Editing a nanobody against an AraC family transcriptional regulator

The target was an AraC family transcriptional regulator from Actinomycetes.

Target sequence: MARRALPDYQVLLARTQTVHRPVGPLAYDCVKIIIVRDGSAILFSEFGQKPVRPGDVILLGPNILCASEPERQITVTTIYADTDYVIDQAFWQYAGVRGLTLVRGHADSSIC

Starting nanobody, numbered sequentially like the target: EVQLVESGGGLVQAGGSLRLSCAASGRDFITGISGWFRQAPGKERTFVARINVKDGDTYYADSVKGRFTISRDNAKNTVYLQMNSLKPEDTAIYYCAADVHDPDDPFSSYWGQGTQVTVSS

Every structure and change in binding described here was predicted by computation, not measured.

The first variant changed T to W at position 31 and G to W at position 32, in the binder's CDR1. The starting design, which was the baseline, had no reliable placement on the target, so its contacts were unknown. The prediction was reduced binding. The two large aromatic side chains left the placement unresolved and were dropped.

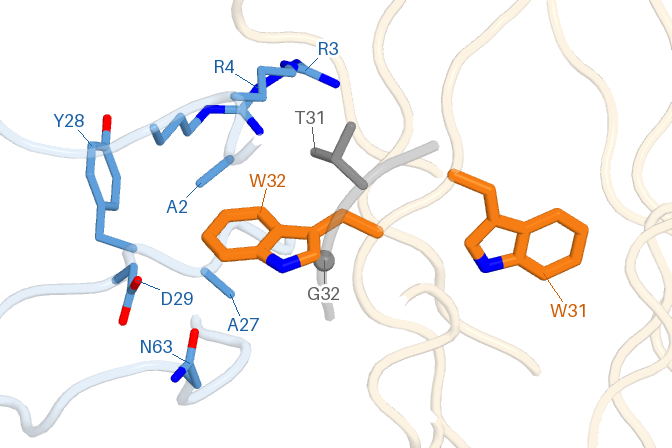
T to W at 31 and G to W at 32 are shown with target A27, Y28 and D29, with old side chains gray, new ones orange and target residues blue. Here and below, any dashes link polar atoms that lie close in one sampled model; only those that persist from model to model count as bonds in the text.

The second variant changed R to G at position 50 in CDR2, with F to L at 107 and Y to W at 110 in CDR3, none with known contacts. Its predicted binding was weaker than the baseline's. No dependable structure of the complex emerged to explain why, and the baseline stayed.

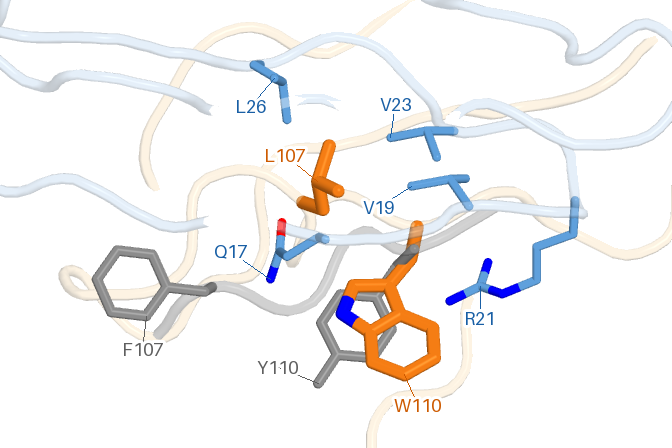
F to L at 107 and Y to W at 110 are shown with target R21, V23 and L26.

Next came G to P at position 32 and G to I at 35 in CDR1, with D to E at 99 in CDR3, again without known partners. When these were modeled, the complex was destabilized. Replacing glycines restricts a backbone, but with the binder's position uncertain, that was only a possible cause. The edits were discarded.

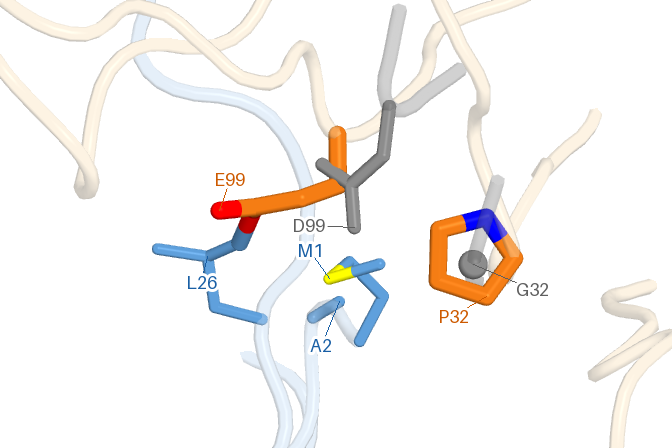
G to P at 32 and D to E at 99 are shown with target M1, A2 and L26.

The fourth variant changed K to E at position 54 in CDR2, with V to Q at 100 and Y to D at 110 in CDR3, all without assigned contacts. The prediction was essentially unchanged binding. This more acidic, more polar surface found no clear site and was not kept.

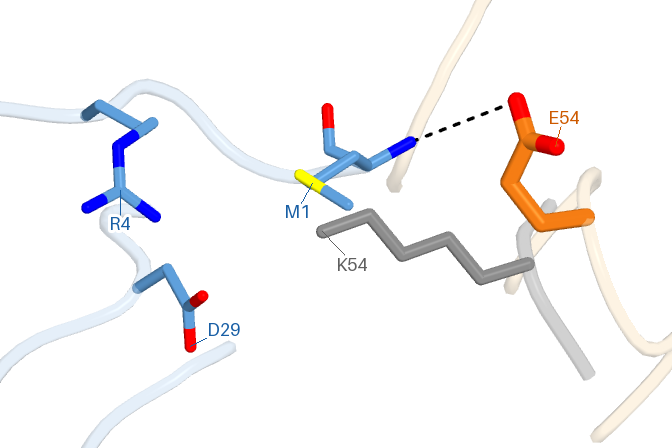
K to E at 54 is shown with target M1, R4 and D29.

The fifth changed I to L at position 33 in CDR1 and Y to K at 110, whose partners were likewise unknown. Its computed hold on the target was weaker than the baseline's. The model was too uncertain to implicate either the altered branching or the added charge, and neither was retained.

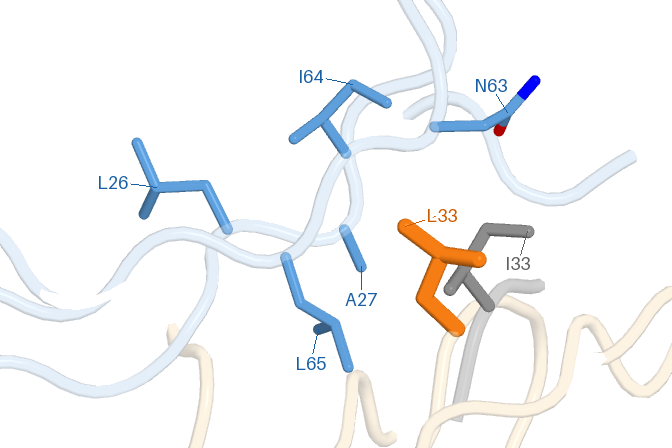
I to L at 33 is shown with target A27, N63 and L65.

The sixth changed D to I at position 99 and F to W at 107, still with no contacts to start from. The modeled complex was destabilized. Extra hydrophobic bulk in CDR3 did not settle the binder anywhere, and the baseline stood.

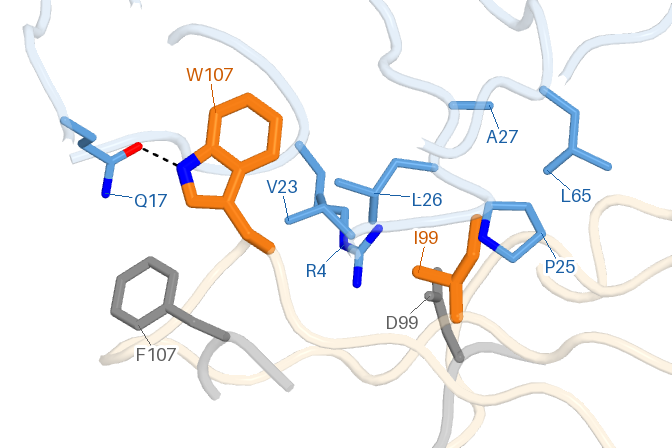
D to I at 99 and F to W at 107 are shown with target P25, L26 and A27.

The seventh changed D to Y at position 99, V to L at 100 and F to P at 107, in the same unplaced loop. The prediction was reduced binding, with no trustworthy contacts to account for it. These edits were set aside.

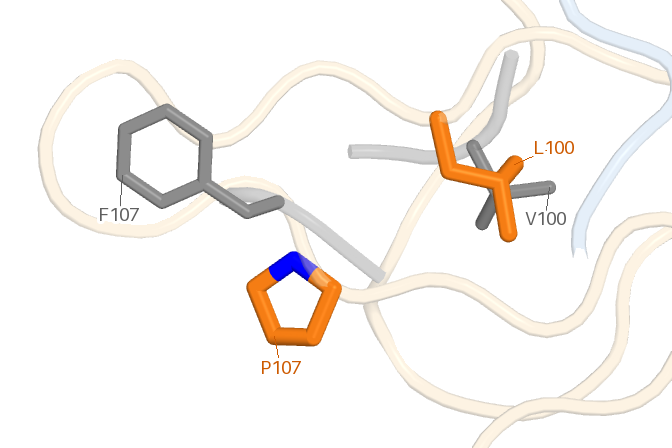
V to L at 100 and F to P at 107 are shown, with no target residue near enough to draw.

The eighth changed D to S at position 99, F to R at 107 and S to G at 109, all CDR3 residues without known partners. Its predicted binding was stronger than the baseline's, and it became the new baseline.

The binder now had a defined site on a target loop. Its S99 rested against target L26 and hydrogen-bonded to the backbone of target A27. Its R107 lay against target Y28, and its G109 grazed target G24, P25 and L26. Small residues at 99 and 109 may have let the loops approach closely, while arginine's long side chain and flat tip can suit an aromatic neighbor. No single edit could be credited.

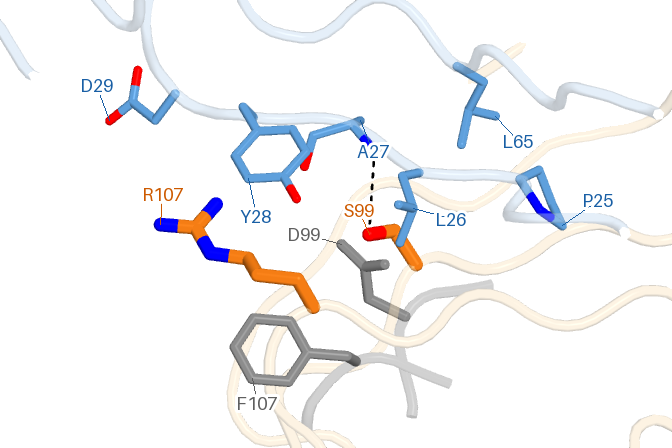
D to S at 99 and F to R at 107 are shown with target L26, A27 and Y28.

The ninth variant changed Y to N at position 59 in CDR2 and G to M at 109. The tyrosine had leaned on target E46, and the glycine had skimmed target G24 to L26. When this pair was modeled, the complex was greatly destabilized, and the binder lost its defined placement. Asparagine probably could not replace the ring's surface, and methionine may have crowded the target loop. Both were dropped.

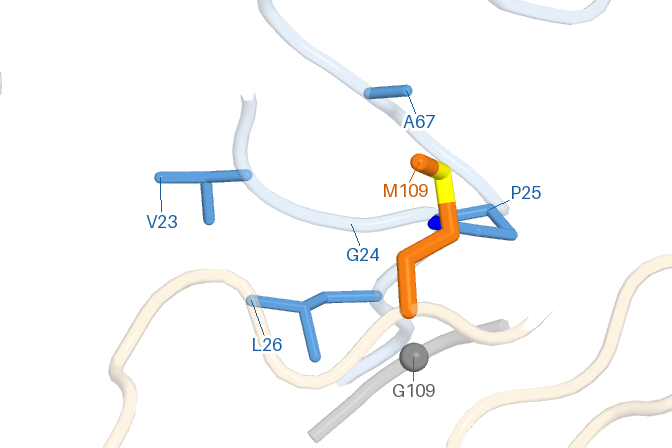
G to M at 109 is shown with target G24, P25 and L26.

The tenth changed R to N at position 50 and A to W at 97 in CDR3. Binder R50 had formed a salt bridge with target E46 and a hydrogen bond to the backbone of target N63, while binder A97 had sat against target P25. The prediction was sharply reduced binding, with no reliable arrangement left. Asparagine lacks arginine's charge and reach, and tryptophan was plausibly too large for alanine's space. The baseline stayed.

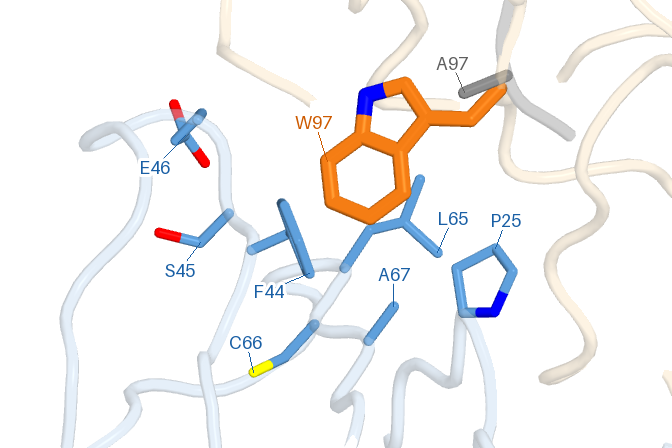
A to W at 97 is shown with target P25, L65 and A67.

Next were S to Y at position 108 and Y to H at 110. The serine had brushed target L26, and the tyrosine target G24 and P25. Predicted binding was about as strong as the baseline's. Binder Y108 only grazed target V23, G24 and L26, as binder H110 did target R21 and G24. Such light contact suggested that both positions lay at the interface's rim. Neither edit was kept.

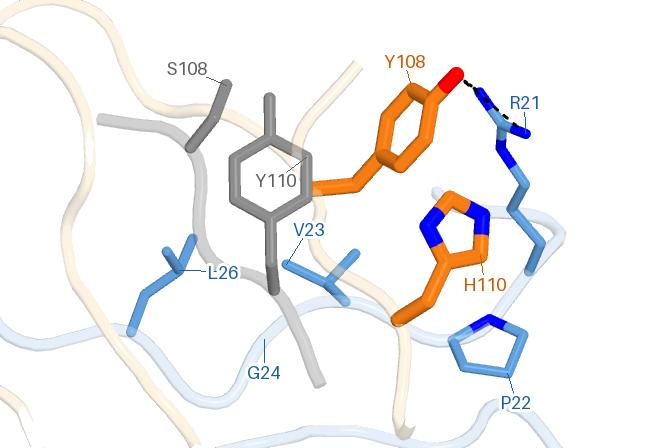
S to Y at 108 and Y to H at 110 are shown with target R21, V23, G24 and L26.

The twelfth variant changed D to I at position 57 in CDR2, R to K at 107 and G to S at 109. The aspartate had no consistent partner, the arginine had lain against target Y28, and the glycine had lightly met target G24 to L26. The modeled complex was destabilized, and its geometry became uncertain. Lysine preserved the charge, so arginine's shape may have mattered, although either other edit could have been responsible. All were discarded.

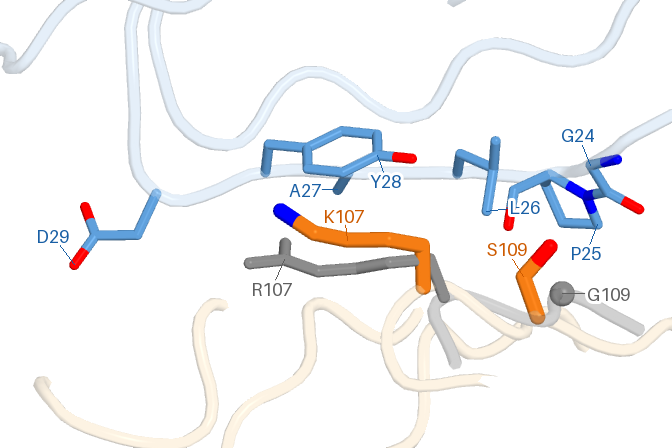
R to K at 107 and G to S at 109 are shown with target G24, P25, L26 and Y28.

The thirteenth changed Y to M at position 59, A to K at 98 and S to Y at 99. The old residues had, respectively, pressed on target E46, brushed target P25, and engaged target L26 and the A27 backbone. The prediction was greatly reduced binding, and the binder could no longer be placed. Larger side chains at 98 and 99 may have pushed the loops apart, and losing the ring at 59 may have added to the cost. The baseline stood.

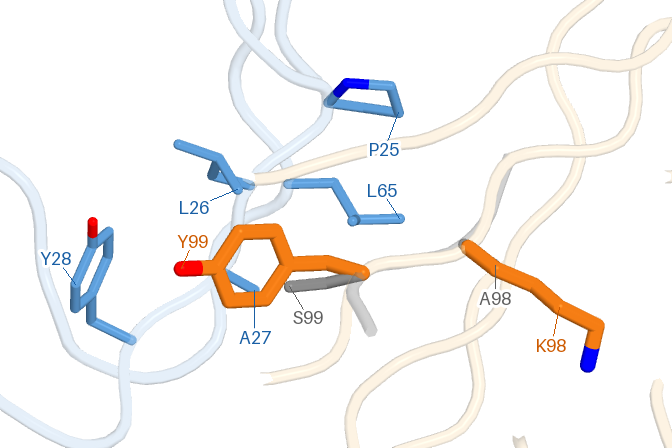
A to K at 98 and S to Y at 99 are shown with target P25, L26 and A27.

The fourteenth changed I to V at position 33, with N to Q at 52 and V to W at 53 in CDR2. The isoleucine had nestled against target A27, N63 and L65, while the other two had no lasting contacts. Predicted binding was much stronger than the baseline's, and all three edits were carried forward.

Binder V33 kept the same partners with a smaller side chain. Binder Q52 lay against target N63 and hydrogen-bonded to it, plausibly because an extra methylene brought its amide within reach. Binder W53 made no consistent contact. The new hydrogen bond was the most visible explanation, but the edits were not tested separately.

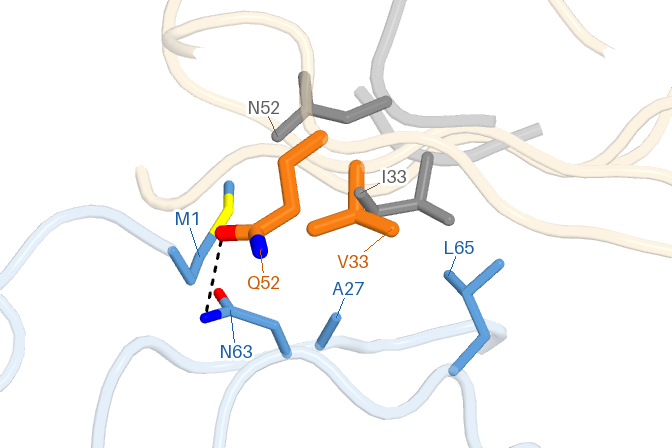
I to V at 33 and N to Q at 52 are shown with target A27, N63 and L65.

The fifteenth variant changed A to H at position 98, S to D at 99 and P to K at 106. The alanine had grazed target P25, and the serine had contacted target L26 and A27. The proline's backbone had hydrogen-bonded to target Y28. When these were modeled, the complex was destabilized, so they were dropped. Binder H98 and D99 preserved the earlier contacts, including the hydrogen bond to target A27, but binder K106 had no stable partner. The cost may have come from holding a charged aspartate against nonpolar residues, or from the lysine.

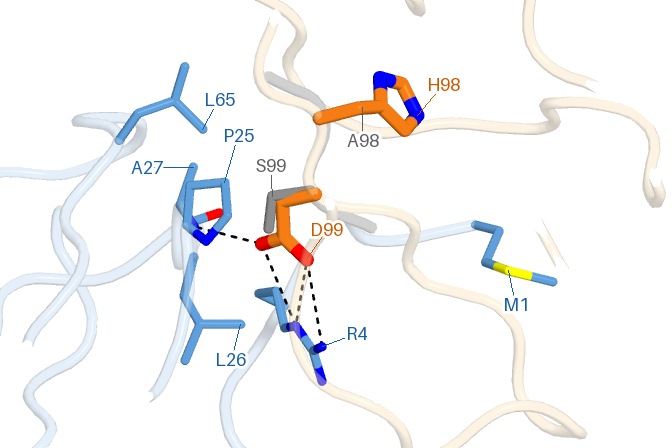
A to H at 98 and S to D at 99 are shown with target P25, L26 and A27.

The sixteenth changed R to G at position 50, A to T at 97 and V to L at 100. The arginine had engaged target E46 and the N63 backbone, the alanine target P25, and the valine target M1. The prediction was a large loss of binding, with no dependable placement. Removing the salt bridge was a likely cause, as with asparagine at 50, but both variants also enlarged residue 97. The baseline was retained.

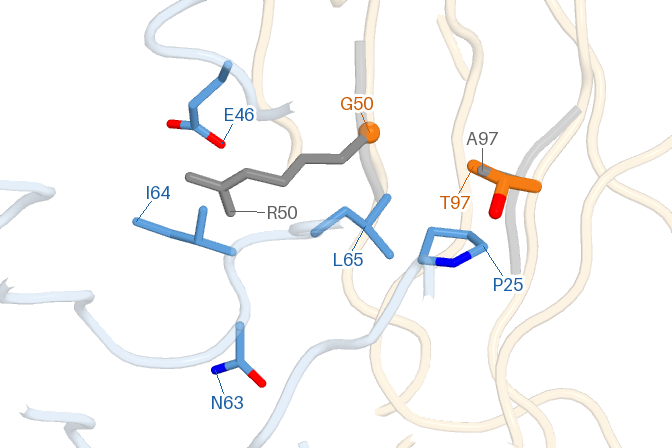
R to G at 50 and A to T at 97 are shown with target P25, E46 and N63.

The seventeenth changed T to P at position 31 and P to E at 106. The threonine had faintly touched target M1, and the proline had made its backbone hydrogen bond to target Y28. Predicted binding was stronger than the baseline's, and both edits were kept. Neither new residue held a contact, but the binder shifted and its R107 gained packing against target Y28. The benefit may therefore have come indirectly, through loop shape. The hydrogen bond from 106 appeared dispensable, making its loss a poor explanation for the earlier lysine variant.

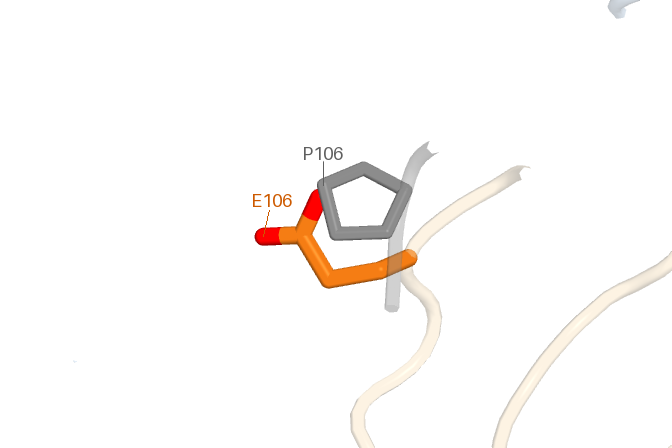
P to E at 106 is shown, with no target residue near enough to draw.

That variant was the best overall, with far stronger predicted binding than the start and a confidently modeled interface. It carried the new residues P31, V33, Q52, W53, S99, E106, R107 and G109.

Final sequence: EVQLVESGGGLVQAGGSLRLSCAASGRDFIPGVSGWFRQAPGKERTFVARIQWKDGDTYYADSVKGRFTISRDNAKNTVYLQMNSLKPEDTAIYYCAASVHDPDDERSGYWGQGTQVTVSS

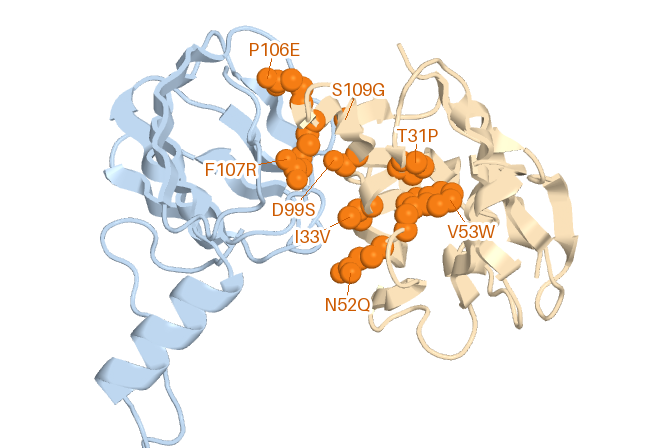
The whole final complex is shown with the target pale blue, the binder pale orange and the side chains that differ from the start as orange spheres.

The predictions favored a binder fitted closely to the target's loops. Along target P25 to Y28, that meant a small residue at binder position 97 against P25, a small neutral one at 99 hydrogen-bonding to the A27 backbone, and arginine at 107 lying on Y28 and also bonding to that backbone. Glycine was favored nearby at 109. Around target N63 and L65, they favored a compact hydrophobic valine at binder position 33 and glutamine's longer amide at 52. Target E46 was best met by a salt bridge from binder R50 and the rings of binder Y59 and F47. Other unedited framework residues completed the interface, with binder F37 on target S45 and L65, binder E44 on target Q49, and binder W111 on target P25 and A67.

The predictions disfavored variants that added bulk at binder positions 97, 98, 99 or 109, put a negative charge at 99, or replaced R50, Y59 or R107, while positions 108 and 110 appeared more tolerant. Because every variant combined edits, these preferences were inferences from groups of changes.